The target is a ketopantoate reductase C-terminal domain-containing protein from Streptomyces.

Target sequence: MERIRAVLEAAGIDAPVPERVMTAMWHKWVFITTFGAVTSLMRGTVGDVYDTPGGPALGPAVLDEAAAVAAAAGHPVPEEERAATLAVVSASGSPMVPSLYRDLTAGHPTEVEHLFGDLTDRARDFNVATPLLDLATLHLRVHQRRVGAPAAGL

Starting minibinder: SDEEIEEFIEELEEIKERNEDDEEAKEEIAEALFEFLENYSEQNPEMPNFAYIYYADGDDDEDVEDFLEDFGDFSIDDLIELVRSLS

Backbone model:
Amino acid sequence: MERIRAVLEAAGIDAPVPERVMTAMWHKWVFITTFGAVTSLMRGTVGDVYDTPGGPALGPAVLDEAAAVAAAAGHPVPEEERAATLAVVSASGSPMVPSLYRDLTAGHPTEVEHLFGDLTDRARDFNVATPLLDLATLHLRVHQRRVGAPAAGL
Amino acid sequence: SDEEIEEFIEELEEIKERNEDDEEAKEEIAEALFEFLENYSEQNPEMPNFAYIYYADGDDDEDVEDFLEDFGDFSIDDLIELVRSLS
Repeated sequence: MERIRAVLEAAGIDAPVPERVMTAMWHKWVFITTFGAVTSLMRGTVGDVYDTPGGPALGPAVLDEAAAVAAAAGHPVPEEERAATLAVVSASGSPMVPSLYRDLTAGHPTEVEHLFGDLTDRARDFNVATPLLDLATLHLRVHQRRVGAPAAGL
Repeated sequence: SDEEIEEFIEELEEIKERNEDDEEAKEEIAEALFEFLENYSEQNPEMPNFAYIYYADGDDDEDVEDFLEDFGDFSIDDLIELVRSLS
């Protein structure tokens, strides 16, 4: 038990700097895709979603999908990080929206492929189910099509 | 390539040397690192393009500030070690 604990602690606490930096970057990716999906799918602020009946369940569900991809990539999201993310993306009365949401509502192109497309492609490679992230990706791709589409009646 | 990584490490060492303040050096290194990682990921698709993750979180100034907040405990030498690990 002590040898197993020491190995786990070394891997999580005393990991080499390059691994720690990559882990932090993966955790940020989980955060921003959760933040983007919640607000873009619902077309509202974090608080708009949370304060609507049924809304409080969305943030955790999306986060757990993105975190599963990160875990499969070797960068699991610990409970402390999960809780810190939810404090931002699943909070009553919060006016917060990410830049992705602002681009969406302004009718501008979004970075859907770099943020969501890349993540969901990796989910497929790892055989990780991400139905909510897939739906957010589809929603944003439909937006991209519409902002690039010629006027109706072509 | 190992040559491109070595050249970038030399650039980071020069940034470190010309700055009297570690915090000023970190800011300049963070900007250079994001540009390097963007180009590196285009040539190495297994690595995610993390520059877009930080860029999407805010404006250009906020991107660097967010990185420094996430990695504020890392020294300049630690960031150079990260770049070495890619070779």

All structures and binding outcomes here are computed predictions, with no experiments behind them.

The binder's E81, in its fifth helix, rests against the target's P18. Is the E81Q variant a stronger or weaker binder than the starting design? Neither, as predicted binding is about level. Glutamine keeps the contact, which probably depends on the side chain's length more than its charge. The start remains the parent sequence, on which the next step builds.

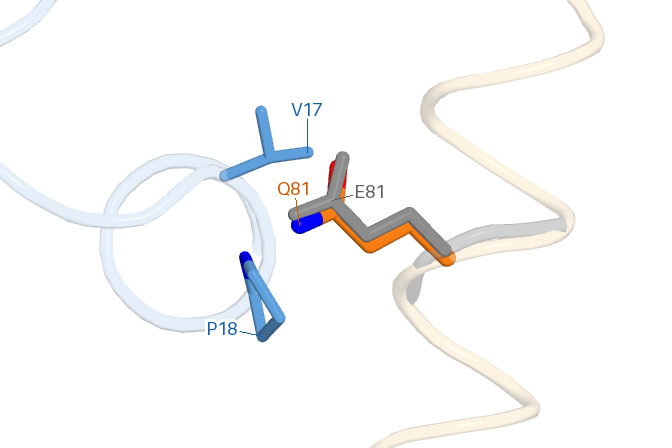
E81Q near the target's V17 and P18, with the old side chain gray, the new one orange and target residues blue. Each close-up shows one of several predicted models, with close polar atoms joined by dashes; a bond that most other predictions lack is treated as absent in the text.

The binder's loop residue F74 lies against the target's V17, R20 and V21, while L82, in helix 5, touches P18 and V21. Does combining F74W and L82K raise binding? It doesn't; predicted binding falls sharply, and the variant cannot be placed reliably. Tryptophan may crowd this largely nonpolar patch, or lysine may bring it an unwelcome charge. This step cannot separate the two, and both are dropped.

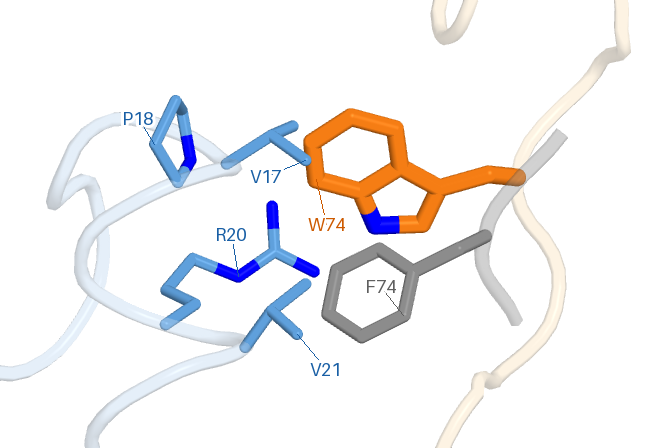
F74W, overlaid on the parent's pose, with the target's V17, P18, R20 and V21.

Y52, in the binder's third helix, contacts the target's E111 and H114. Is Y52A an improvement or a regression? Neither; it is predicted to perform on par. Alanine gives up E111, keeps H114 and touches L115, suggesting that the aromatic ring is dispensable. The parent sequence keeps its tyrosine.

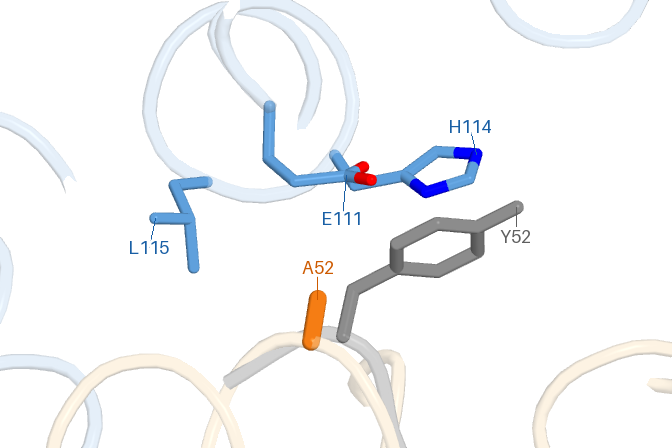
Y52A with the target's E111, H114 and L115.

The binder's loop residue P48 nestles against the target's W26, W29 and R122. What would you expect from P48R? Expect weaker binding, likely, with no dependable pose. Proline's compact ring suits tryptophan faces and stiffens a loop. Arginine presumably loses both benefits while bringing positive charge near R122, so proline stays.

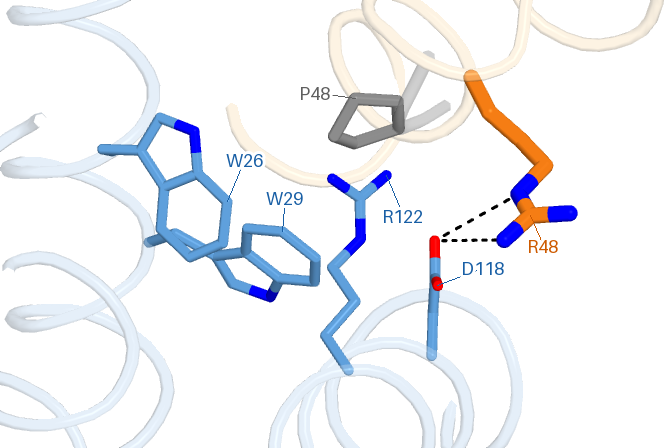
P48R with the target's W26, W29, D118 and R122.

In the same binder loop, E46 hydrogen-bonds through its backbone to the target's R122. Is the E46Q variant stronger or weaker than the parent sequence? Neither, by prediction. The bond survives, as is reasonable for one that does not use the binder's side chain. The replacement is not kept.

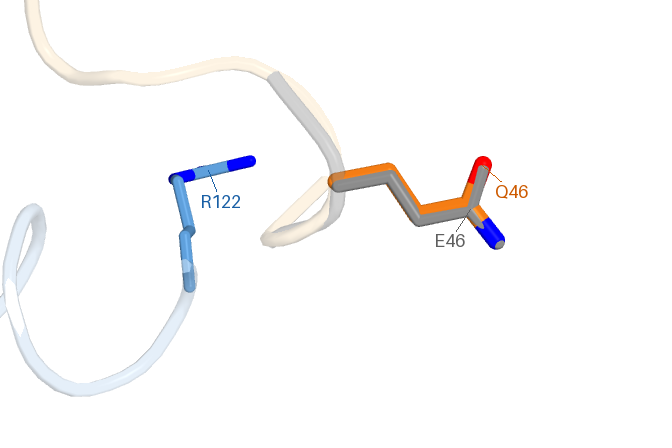
E46Q with the target's R122.

F50, in binder helix 3, sits against the target's M22, M25 and W26. Does F50I raise binding? No, it lowers predicted binding and leaves the pose uncertain. Isoleucine is hydrophobic too, but shorter and branched, and probably cannot match a flat ring's fit against methionine and tryptophan. Phenylalanine stays.

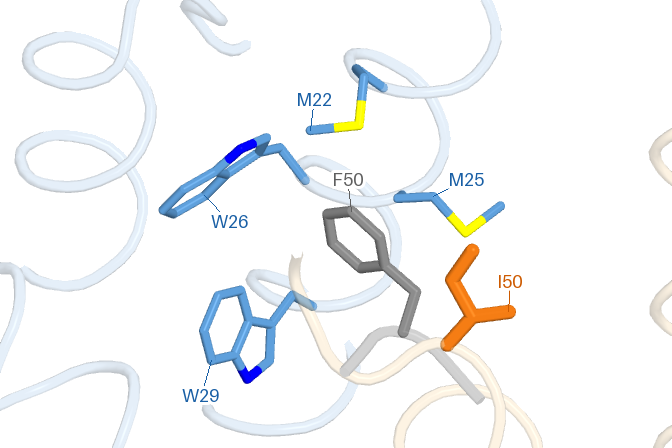
F50I with the target's M22, M25, W26 and W29.

The binder's loop residue M47 leans on the target's M22. Is M47K an improvement or a regression? A large predicted regression, with no convincing placement on the target. Lysine is similarly long and flexible, so the likely problem is its charged tip at a greasy contact. It is discarded.

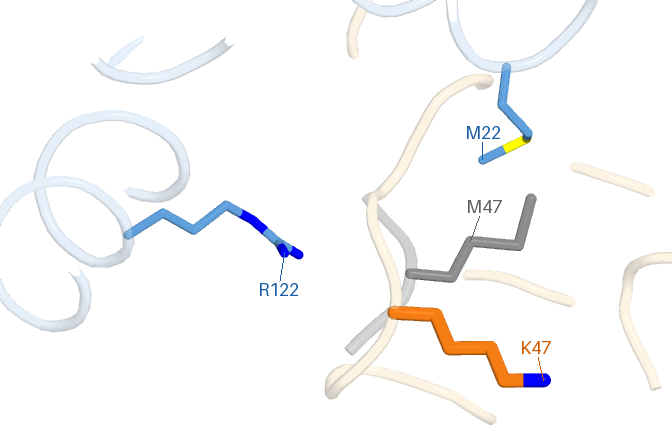
M47K, overlaid on the parent's pose, with the target's M22 and R122.

The binder's P48 meets the target's W26, W29 and R122, while D57, in helix 3, touches I32 and forms a salt bridge with K28. What would you expect from P48S together with D57F? Expect much weaker binding, with no trustworthy pose. Serine offers the tryptophans little nonpolar surface, and phenylalanine cannot pair with a lysine's charge as aspartate does. Either could account for the loss, and neither is retained.

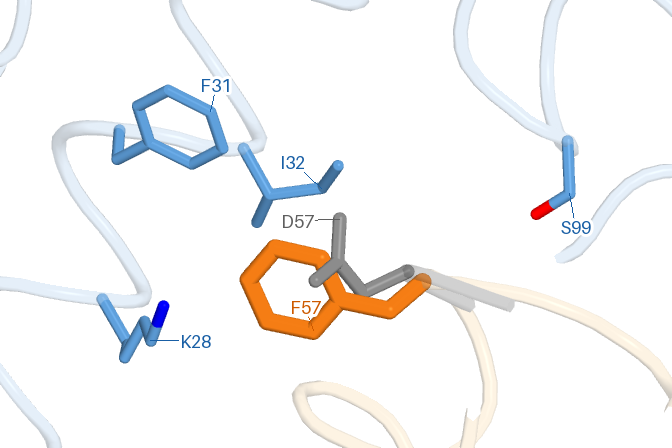
D57F with the target's K28, F31, I32 and S99.

F67, in binder helix 4, only grazes the target's M25. Does F67M make a stronger or weaker binder? Neither; the prediction is about on par. Methionine makes no lasting target contact. Elsewhere, the binder's I53 picks up the target's I32 and L115, while its F71 loses A24. Position 67 appears peripheral, and the parent sequence stands.

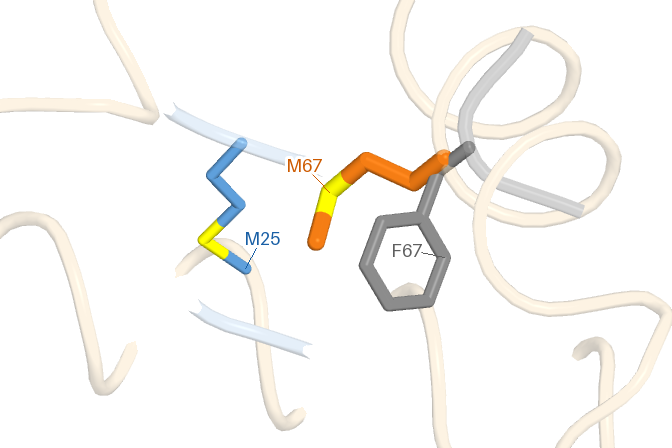
F67M with the target's M25.

What would P48V do to binding, where the binder's proline meets the target's W26, W29 and R122? It lowers predicted binding, and the pose becomes unreliable. Valine is nonpolar and close to proline in size, so those traits alone seem insufficient. Every replacement tried here removes the ring, pointing to its shape or its backbone restraint. Proline stays.

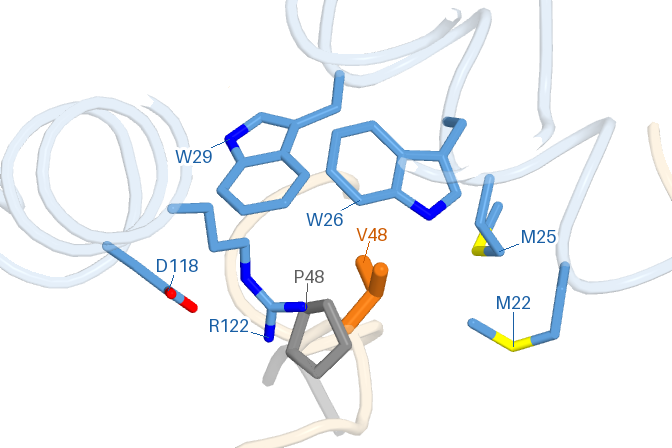
P48V with the target's M22, M25, W26, W29, D118 and R122.

Is F67L an improvement or a regression, given that the binder's F67 just brushes the target's M25? Neither; predicted binding hardly moves. Leucine has no consistent target contact, and the binder's F71 again loses the target's A24. This position seems to tolerate different hydrophobic side chains, and the parent sequence is unchanged.

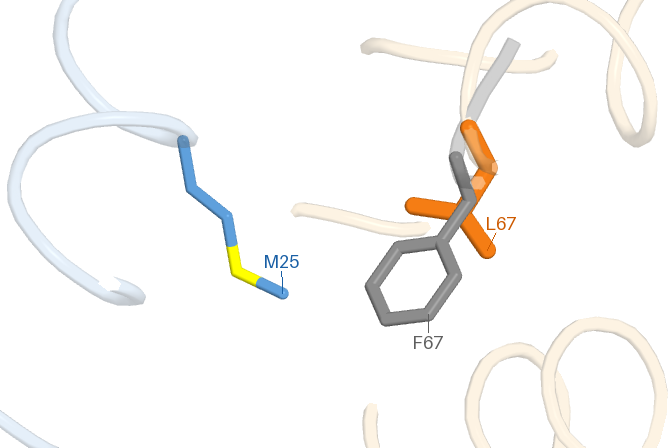
F67L with the target's M25.

I53, in binder helix 3, presses against the target's K28 and W29, while the binder's loop residue S75 has no regular target contact. What would you expect from I53A with S75T? Expect much stronger binding, probably. Alanine still touches K28 and W29, and threonine stays off the interface. The binder's L37 now reaches the target's M25, and its A56 reaches I32. A smaller residue at 53 may let the helix settle more snugly, though the gain cannot be assigned to either replacement alone. Both enter the parent sequence.

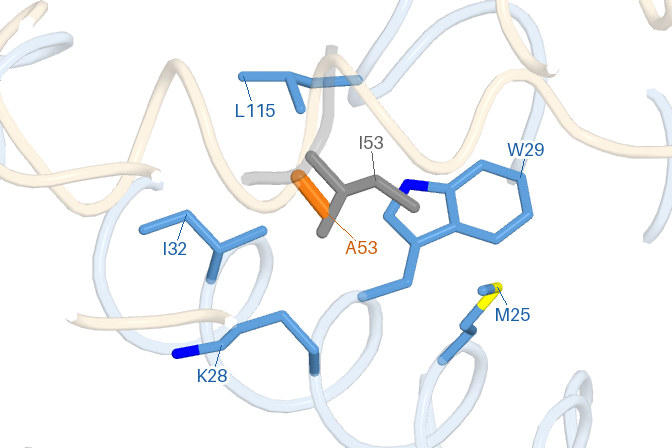
I53A with the target's M25, K28, W29, I32 and L115.

In this parent sequence, helix 5 residue L82 contacts the target's P18, V21 and M22. Is the L82F variant stronger or weaker? Stronger, according to the prediction. Phenylalanine keeps those contacts and extends to the target's M25, which the binder's L37 stops touching. The larger ring likely covers this hydrophobic stretch more fully, and it is carried forward.

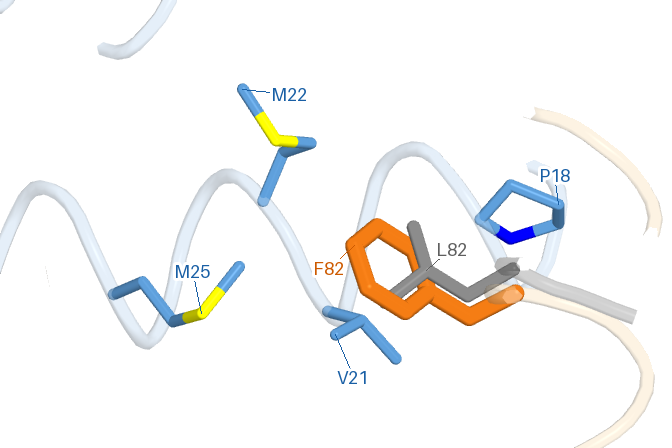
L82F with the target's P18, V21, M22 and M25.

The binder's loop residue N49 lightly touches the target's H114 and D118. Does N49P raise binding? It doesn't; predicted binding is flat. Proline sits against W29, H114 and D118, and the binder's D57 gains the target's F31. The contacts don't explain why this added packing brings no benefit. Asparagine stays.

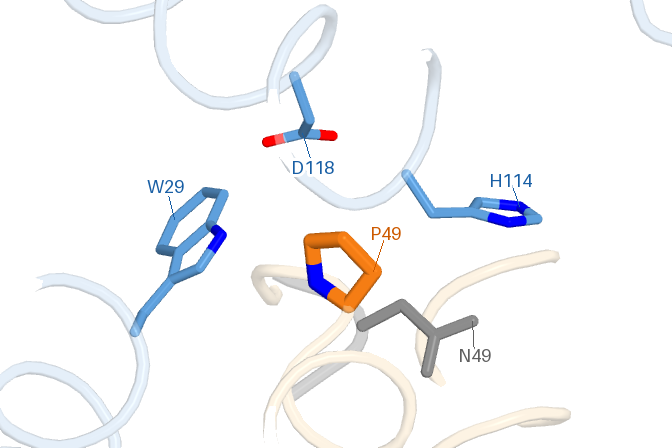
N49P with the target's W29, H114 and D118.

Y54, in binder helix 3, lies along the target's K28. Is Y54E an improvement or a regression? A predicted regression. A salt bridge with K28 might seem possible, but the pose shifts and the glutamate ends up near the target's E111, where like charges probably repel. The binder's Y52 loses E111 and H114 and its A53 loses K28, although its L37 regains the target's M25. Tyrosine is retained.

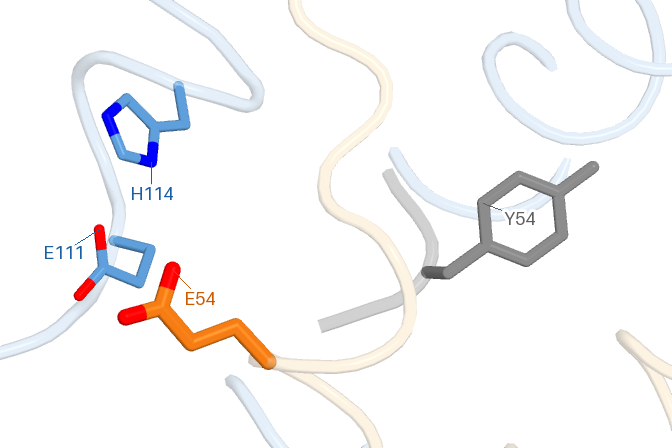
Y54E, with the old binder overlaid on the new pose, and the target's E111 and H114.

V83, in binder helix 5, makes no persistent contact with the target. What would you expect from V83A? Expect stronger binding, probably. Alanine is also off the interface, while the binder's L37 returns to the target's M25. That contact appeared with Y54E too, so it hardly explains the result. Alanine's preference for helices, or altered packing within the binder, may help position its neighbor F82. V83A joins the parent sequence.

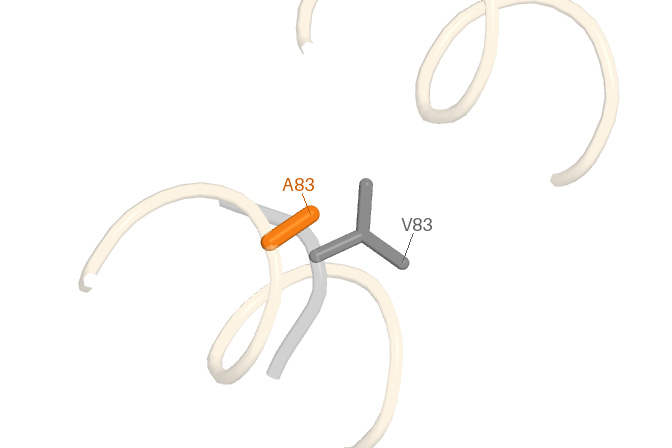
V83A, with no target residue close enough to be drawn.

The binder's M47 touches the target's M22, and its Y52 touches E111 and H114. Do M47W and Y52R together make a stronger or weaker binder? A much weaker one, by prediction. Tryptophan keeps M22, while arginine keeps H114 but loses E111 despite their opposite charges. The binder's N49 gains H114, but its A53 loses K28 and W29. Added bulk at either position may unseat helix 3, though neither replacement is tested alone. Both are dropped.

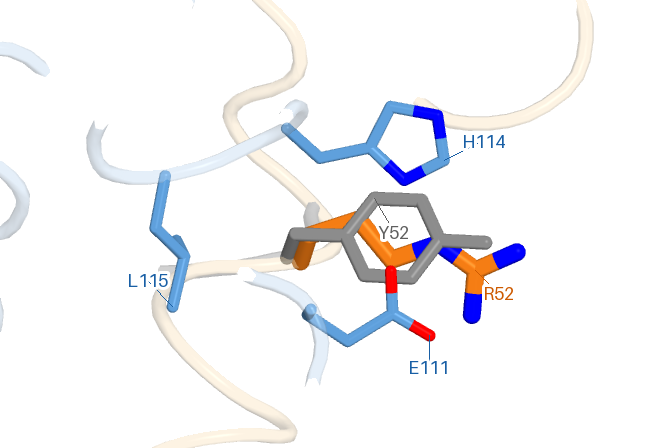
Y52R with the target's E111, H114 and L115.

The best design overall carries I53A, S75T, L82F and V83A. It has a confidently modelled interface and is predicted to bind far better than the start.

Final sequence: SDEEIEEFIEELEEIKERNEDDEEAKEEIAEALFEFLENYSEQNPEMPNFAYAYYADGDDDEDVEDFLEDFGDFTIDDLIEFARSLS

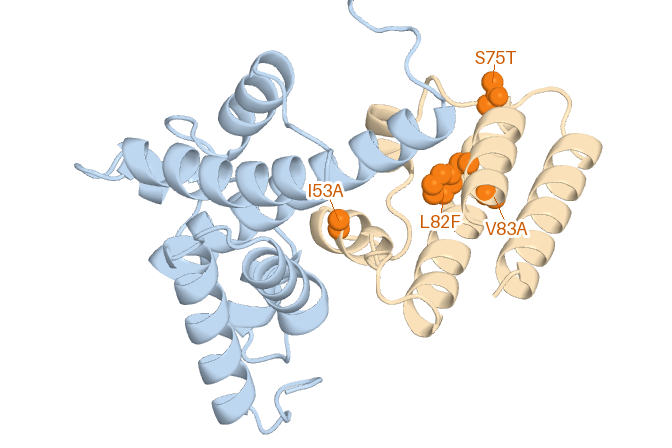
The final complex, with the target pale blue, the binder pale orange and side chains that differ from the start as orange spheres.

The predictions favor a binder that closely covers the target's hydrophobic helical surface from P18 to W29. That means methionine at binder position 47 against M22, proline at 48 against the tryptophans, and phenylalanine at both 50 and 82, reaching M22 and M25. The binder's F71 and F74 extend this cover around the target's V21. Alanine is favored at 83, away from the interface, and at 53, at least alongside T75.

Around that core, the modelled design pairs the binder's D57 with the target's K28 and its D59 with R102, and makes backbone hydrogen bonds to S99, R102 and R122, though none of these is tested in isolation. Binder positions 46, 49, 67 and 81 tolerate the replacements tried, and 52 accepts alanine. The predictions argue against losing the rings at 48 and 50, putting charge into the hydrophobic contacts, or placing an acid at 54, within reach of the target's E111.